Substitutions in a nanobody designed against a Kamptonema tetratricopeptide repeat protein

The starting design was a 126-residue nanobody that sat against a helical face of a tetratricopeptide repeat protein from Kamptonema, touching it with all three CDR loops and some framework. The structures and effects on binding described here are a prediction model's presumably sensible guesses, and none was measured.

Target sequence: MKEEIEADYIKAERAYMQGEYAQAVAIIDLLAEKFPDCPSVHLFRGYIYGYGLEEYEIATQEYELVLTLAPHDQELVNNALRGTVYNETLLKVRQNQTRR

Starting nanobody: QVQLVESGGGLVQAGGSLRLSCAASGNIARIYFAGWYRQTPGSQRELVATIIGSARNPAGNTNYVDSVKGRFTISGDNAKNTVYLQMSSLKPEDTAVYYCNLYFLDVEVQEVLNYWGQGTQVTVSS

Predicted structure:
Amino acid sequence: MKEEIEADYIKAERAYMQGEYAQAVAIIDLLAEKFPDCPSVHLFRGYIYGYGLEEYEIATQEYELVLTLAPHDQELVNNALRGTVYNETLLKVRQNQTRR
Amino acid sequence: QVQLVESGGGLVQAGGSLRLSCAASGNIARIYFAGWYRQTPGSQRELVATIIGSARNPAGNTNYVDSVKGRFTISGDNAKNTVYLQMSSLKPEDTAVYYCNLYFLDVEVQEVLNYWGQGTQVTVSS
Repeated sequence: MKEEIEADYIKAERAYMQGEYAQAVAIIDLLAEKFPDCPSVHLFRGYIYGYGLEEYEIATQEYELVLTLAPHDQELVNNALRGTVYNETLLKVRQNQTRR
Repeated sequence: QVQLVESGGGLVQAGGSLRLSCAASGNIARIYFAGWYRQTPGSQRELVATIIGSARNPAGNTNYVDSVKGRFTISGDNAKNTVYLQMSSLKPEDTAVYYCNLYFLDVEVQEVLNYWGQGTQVTVSS
């Protein structure tokens, strides 16, 4: 149970750090399905989708779930909100670039 | 440089209503996440309500502790950088010091910062 989460989480983290985002997504999506109330899983899913795949809307939804699940954990909240600000900044840049 | 001004607390009879306000002053762009918490002496601070701020959804996404659902409403006004807690059907058990907690973007440092209010007393008499 705890050991299963740690093993798969480490695999997803390693894939993400190596730039293997499809593999990281496959692992973290299964963890989120299996442990839907674990805020750390949703935070990292947000990282993979936002910073890795530039899927900013999906990442922001994951960060909002962190805020719902762990409002008392200031480190998790800070990290989720930093990700949200990053996504919003990048969406504005993308919109300006499509304006030719 | 940011200051939070809480207001709206006081003494009220059971069944009554109060509206708490938490206004942020200073050079902020917007509030991203806010909550109201309460505490009685000798107890841990308890979450009451949260609201996730969004430019695309002014009503925000709200969550409540079970003991206040249907009686309390958290809301925000991004134009005033203010978060509210409307409290209705108050019970003696709601007596506590209420604190707001705001997360916002400080435009000078361009970082998300967190501030707590100093607290406002709510006392509900039977």

Numbering runs sequentially along each chain and follows no antibody scheme. The binder's Tyr32, Phe33, Ile52, Tyr103 and Val112 covered a largely hydrophobic patch that included target Leu67, Pro71, Val77, Leu81 and Val85. Around it, binder Arg30 formed a salt bridge with target Glu88, binder Glu111 formed another with target Arg82, and binder Asn114 hydrogen-bonded to target Gln74. Framework residues Tyr37 and Leu47 rested on the target loop containing Pro71 and His72. Each new design was made from the best one so far, called the baseline.

The first design changed binder Phe33 to Val, Ile52 to Tyr and Tyr103 to Trp. Phe33 had covered target Leu67, Pro71, Val77 and Leu81, Ile52 had touched target Glu64 and Leu67, and Tyr103 had lain on target Val77 and Leu81. The combination seemed to hurt predicted binding badly, and no reliable pose emerged. Resizing three central side chains probably spoiled the fit, though none could be blamed individually.

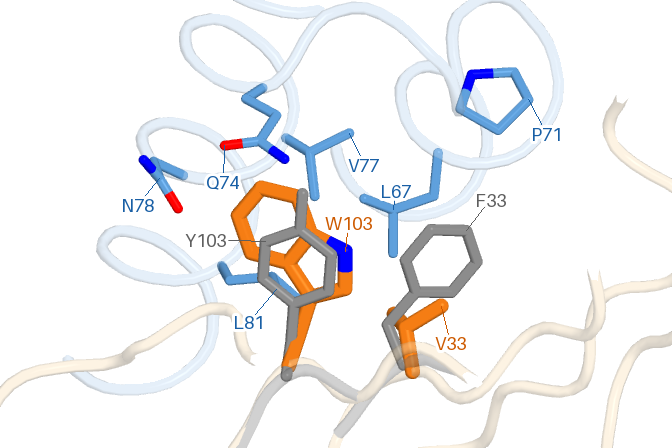
Tyr103 to Trp and Phe33 to Val overlaid on the earlier pose, with old side chains gray, new ones orange, and target Leu67, Pro71, Gln74, Val77, Asn78 and Leu81 blue. These views use one predicted model apiece and draw its polar contacts as dashes; only those that persist from model to model count as bonds in the text.

The next changed Arg30 to Pro, Phe33 to Pro and Glu111 to Asp, involving the binder's central phenyl ring and both salt bridges. The prediction suggested a far less potent binder, with no dependable placement on the target. Two prolines may have distorted CDR1, and the shorter aspartate may have struggled to reach target Arg82.

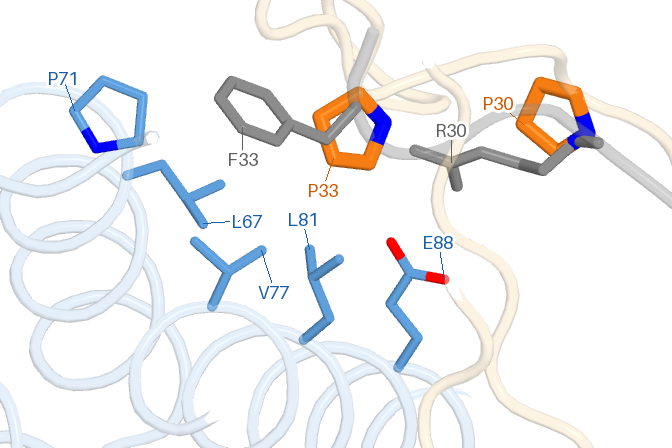
Phe33 to Pro and Arg30 to Pro overlaid on the earlier pose, near target Leu67, Pro71, Val77, Leu81 and Glu88.

Another design changed Tyr32 to Phe, Phe33 to Tyr and Ile52 to Leu. All three had sat on the hydrophobic patch, with Tyr32 touching target Thr84 and Val85 and hydrogen-bonding to Glu88. The computed call was that binding was sharply down. The pose was uncertain, but the result hinted that this surface was sensitive to hydroxyl placement or side-chain branching.

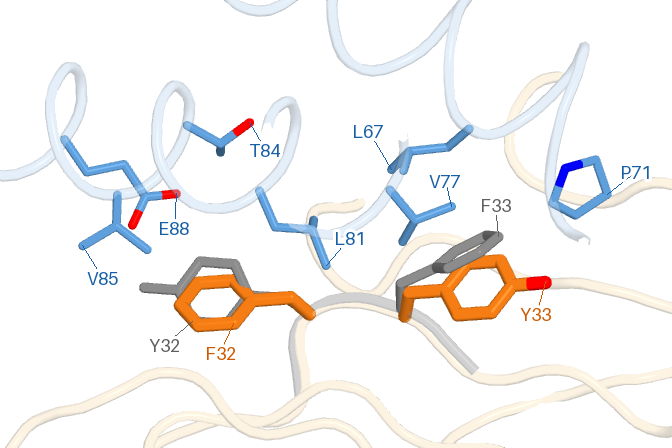
Phe33 to Tyr and Tyr32 to Phe overlaid on the earlier pose, with target residues including Leu67, Leu81, Val85 and Glu88.

Tyr103 to Thr then replaced only the binder ring lying on target Val77 and Leu81. The modelled hold loosened greatly, leaving no trustworthy pose. Threonine was probably too short to cover those hydrophobic side chains.

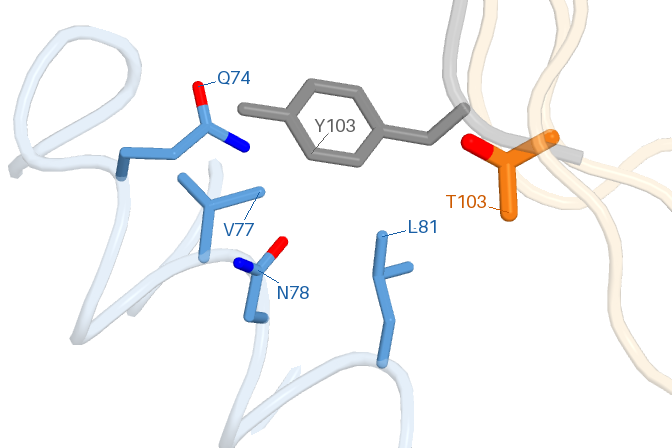
Tyr103 to Thr beside target Gln74, Val77, Asn78 and Leu81.

Asn57 to Thr altered a CDR2 residue with no consistent target contact. It seemed not to matter for predicted binding. Threonine found no partner either, which likely explained the result, and the starting design remained the baseline.

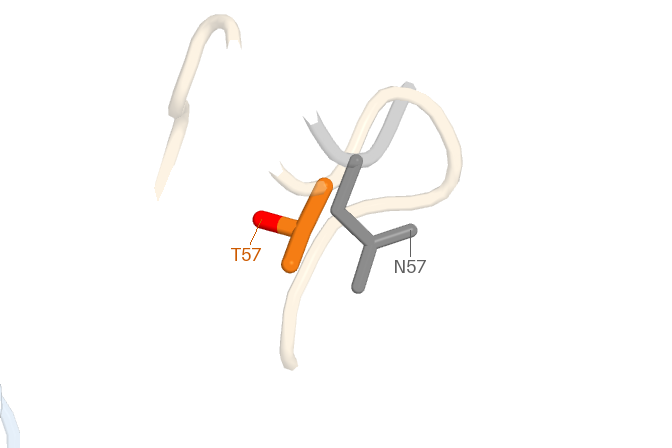
Asn57 to Thr, with no target residue near enough to draw.

Tyr103 to Met returned to the binder position over target Val77 and Leu81. It was predicted to render the binder much less potent, and the complex could not be placed with confidence. Since methionine is long and nonpolar, hydrophobicity alone was apparently insufficient, and the site may need a broad, rigid ring.

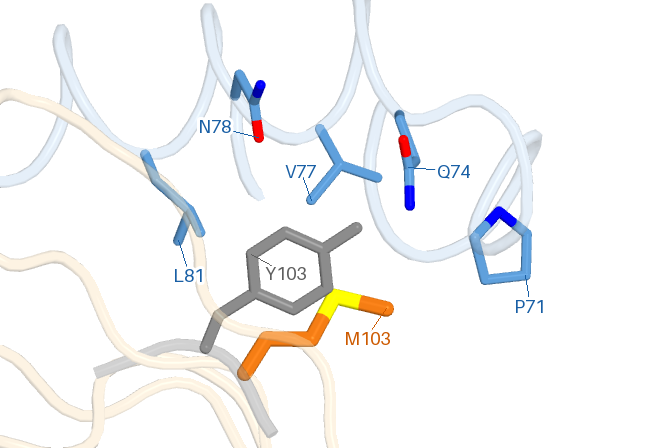
Tyr103 to Met beside target Pro71, Gln74, Val77, Asn78 and Leu81.

Ile52 to Thr changed the CDR2 residue resting against target Glu64 and Leu67. Here predicted binding was steeply down, without a settled pose. Threonine keeps isoleucine's branching but is smaller and more polar, so reduced hydrophobic cover of target Leu67 was a plausible cause.

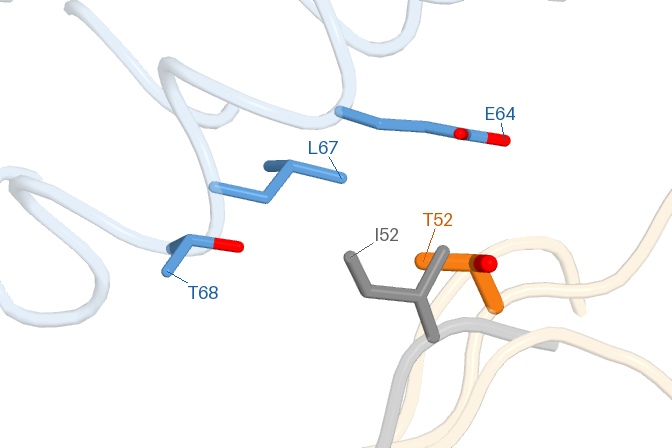
Ile52 to Thr beside target Glu64, Leu67 and Thr68.

The next design combined Arg30 to Gly, Gly53 to Gln and Ser54 to Thr. Of these binder residues, only Arg30 had a regular contact, its salt bridge to target Glu88. The computed grip weakened severely, and no clear pose remained. Losing that bridge or making CDR1 more flexible might have been responsible, but neither was tested separately.

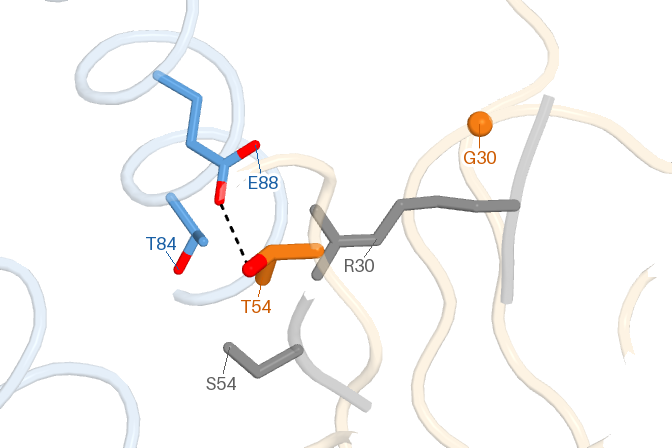
Ser54 to Thr and Arg30 to Gly near target Thr84 and Glu88.

Tyr32 to Asn, Phe33 to Ile and Tyr103 to Leu replaced three binder rings that together had spanned the patch from target Leu67 to Val85. The set appeared very harmful to predicted binding and gave no reliable pose. The smaller side chains probably could not fill the same space. The baseline was still the starting design.

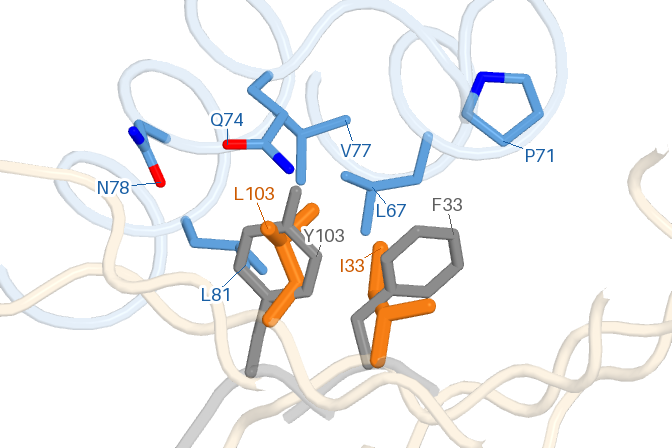
Phe33 to Ile and Tyr103 to Leu overlaid on the earlier pose, with target residues including Leu67, Pro71, Val77 and Leu81.

Ser54 to Thr, Ala55 to Lys and Val112 to Ile came next. The two CDR2 residues had lacked lasting contacts, while binder Val112 had touched target Leu81. The prediction suggested a more potent binder, and this became the baseline. Ile112 reached target Val85 as well as Leu81, Thr54 grazed target Glu64, Thr84 and Glu88, and Lys55 stayed free. Target Gln74 gained packing from binder Tyr103 but lost its hydrogen bond with binder Asn114. Isoleucine's extra carbon may have improved hydrophobic cover, although its contribution was not isolated.

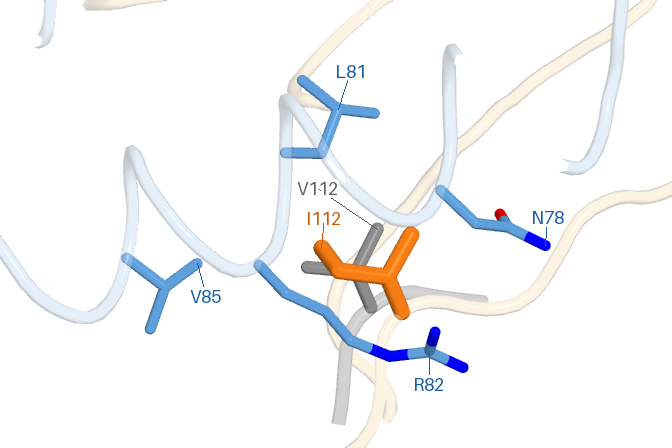
Val112 to Ile beside target Asn78, Leu81, Arg82 and Val85.

Glu108 to Pro, Gln110 to Gly and Leu113 to Gln changed three CDR3 residues that had no steady partners on the target. Predicted binding came out flat, and the substitutions were not kept. The new residues also stayed clear of the target, and the return of binder Asn114's hydrogen bond to target Gln74 brought no evident net benefit.

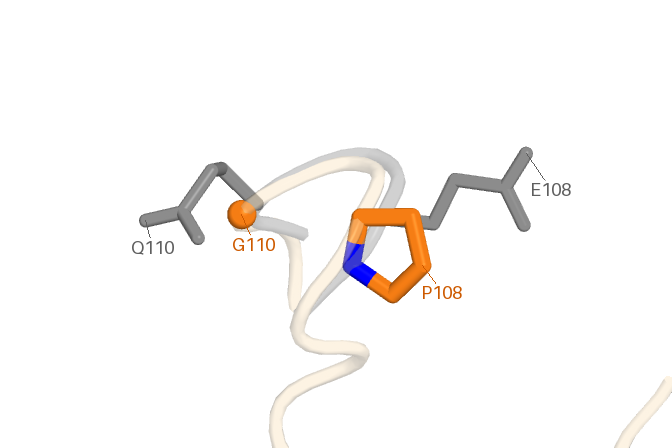
Glu108 to Pro and Gln110 to Gly, with no target residue within drawing range.

The following design changed Tyr32 to Ile, Ile52 to Val and Ile112 back to Val. In the baseline, binder Tyr32 and Ile112 both touched target Leu81 and Val85, Tyr32 hydrogen-bonded to target Glu88, and Ile52 met target Glu64 and Leu67. The modelled hold slackened drastically, with no credible pose. Trimming three packing residues and removing the tyrosine hydroxyl probably cost too much contact.

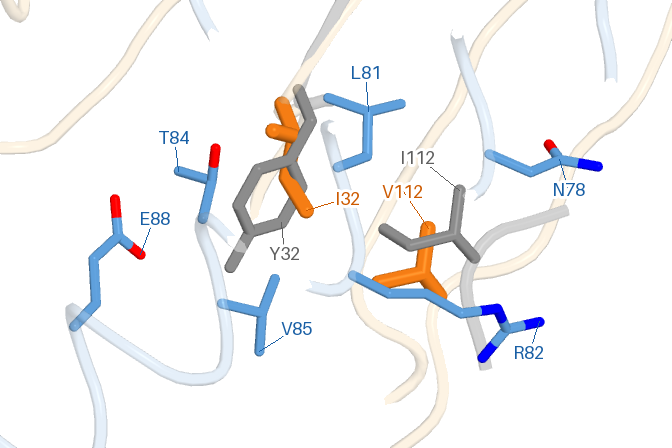
Tyr32 to Ile and Ile112 to Val, with target residues including Leu81, Thr84, Val85 and Glu88.

Thr54 to Asn, Asn57 to Glu and Tyr103 to Phe were tried together. Binder Thr54 and Asn57 had both brushed target Glu64, while Tyr103 lay on target Gln74, Val77 and Leu81. These substitutions seemed to hurt predicted binding and were dropped. Phe103 kept the ring's contacts and added target Asn78, and binder Asn101 and Asn114 gained hydrogen bonds to target Gln74, but both new CDR2 residues lost touch. Repulsion between binder Glu57 and target Glu64 was one possible reason, and the missing tyrosine hydroxyl another.

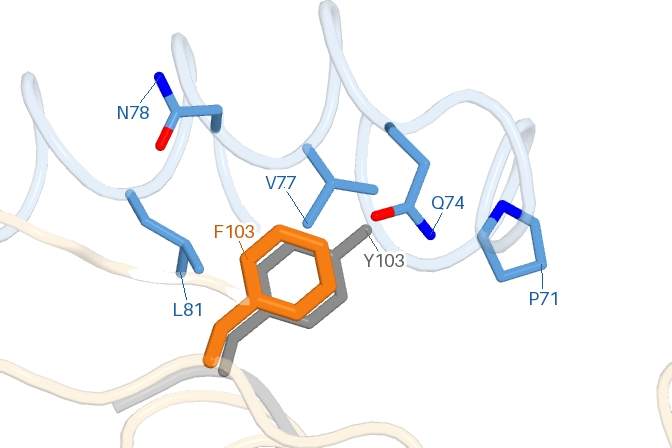
Tyr103 to Phe beside target Pro71, Gln74, Val77, Asn78 and Leu81.

Asn57 to His changed just one of the binder residues grazing target Glu64. It was predicted to make the binder more potent and became the baseline. His57 hydrogen-bonded to that glutamate, and neighbouring binder Arg56 gained a salt bridge to it, although binder Arg30 lost its bridge to target Glu88. Histidine probably placed a hydrogen-bond donor where asparagine and threonine had not, drawing CDR2 against the acidic side chain.

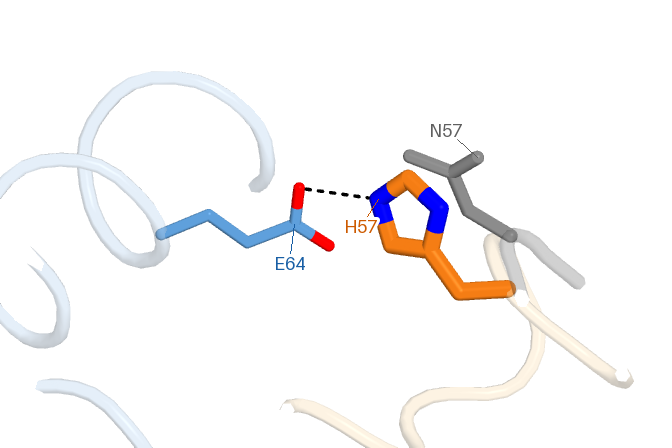
Asn57 to His beside target Glu64.

Next came Thr54 to Gln, His57 to Lys and Tyr103 to Trp. Binder Thr54 and His57 had both hydrogen-bonded to target Glu64, Thr54 had also touched target Thr84, and Tyr103 had covered target Gln74, Val77 and Leu81. The call was that predicted binding was down, so the baseline stood. Gln54 kept only target Thr84, Lys57 had no stable contact, and Trp103 added target Asn78. Binder Lys55 left target Glu88 for a salt bridge with Glu64, binder Arg30 regained its bridge, and binder Tyr37 lost a hydrogen bond to the backbone of target Pro71. The lost hydrogen bonds may have outweighed the new charge pairs, though tryptophan's bulk could also have contributed.

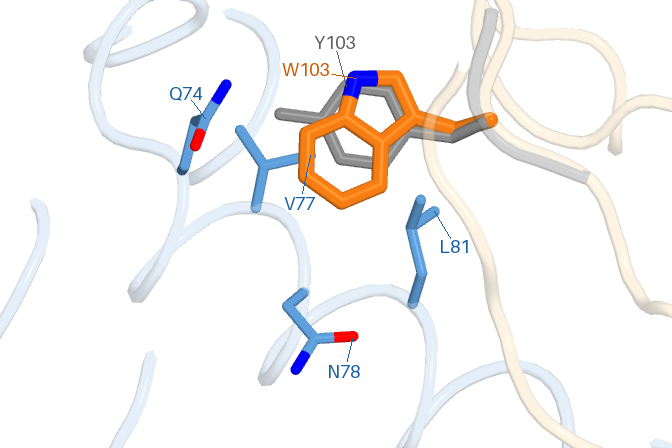
Tyr103 to Trp beside target Gln74, Val77, Asn78 and Leu81.

Leu113 to Gln was then tried alone, at a CDR3 position without a regular target contact. The predicted hold was essentially unchanged, and leucine stayed. Glutamine did not engage the target either, consistent with a position outside the interface.

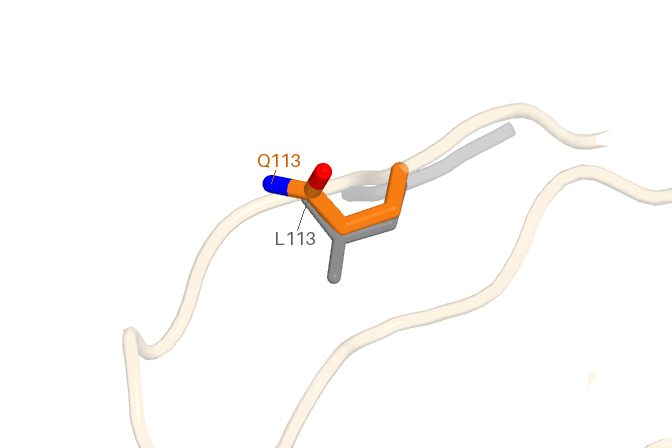
Leu113 to Gln, with no target residue close enough to show.

Gly53 to Gln and Val107 to Ser changed residues in CDR2 and CDR3, neither in steady contact with the target. The pair seemed to help predicted binding and was kept. Neither new side chain found a target partner, and the only gain was binder Thr54 packing against target Glu64. The contacts did little to explain the result, though a shift in loop shape was possible.

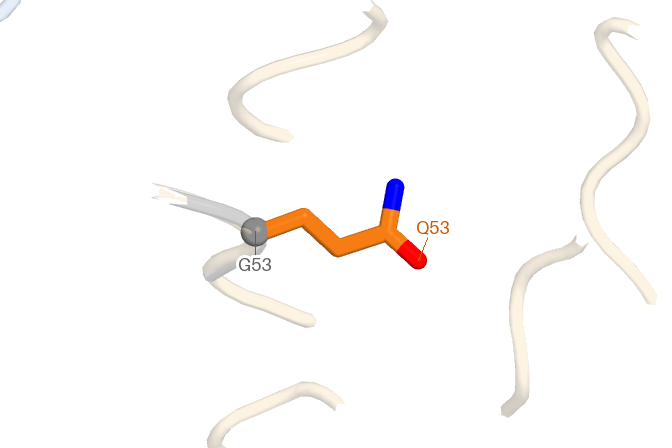
Gly53 to Gln, with no target residue near enough to appear.

That design was the best overall and was predicted to bind far better than the start, with a confidently modelled interface. It carried Gly53 to Gln, Ser54 to Thr, Ala55 to Lys, Asn57 to His, Val107 to Ser and Val112 to Ile.

Final nanobody: QVQLVESGGGLVQAGGSLRLSCAASGNIARIYFAGWYRQTPGSQRELVATIIQTKRHPAGNTNYVDSVKGRFTISGDNAKNTVYLQMSSLKPEDTAVYYCNLYFLDSEVQEILNYWGQGTQVTVSS

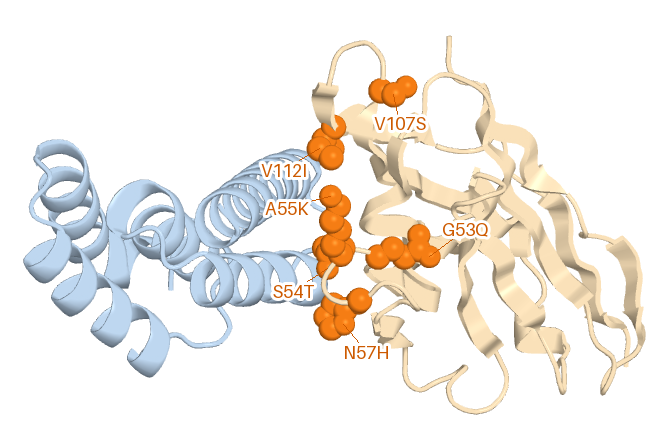
The whole final complex, with the target pale blue, the binder pale orange and side chains that differ from the start as orange spheres.

For this target, the predictions favored a closely fitted hydrophobic centre. That meant binder Phe33 over target Leu67, Pro71, Val77 and Leu81, Ile52 against target Leu67, and an aromatic ring, preferably tyrosine, at binder position 103. Binder Tyr32 and Ile112 covered target Leu81 and Val85, with the tyrosine also hydrogen-bonding to target Glu88. The evidence was most direct for positions 52 and 103, which were changed singly.

Around that centre, the predictions favored well-placed hydrogen-bond donors and complementary charges. Binder Thr54, Arg56 and His57 converged on target Glu64, the backbone of binder Lys55 bonded to target Glu88, binder Glu111 paired with target Arg82, and framework Tyr37 bonded to the backbone of target Pro71. The predictions argued against removing the ring at binder position 103 or putting a small polar residue at 52. Less certainly, because those substitutions came in groups, they also argued against replacing the CDR1 aromatics, adding proline or glycine to CDR1, and placing an acidic side chain near target Glu64.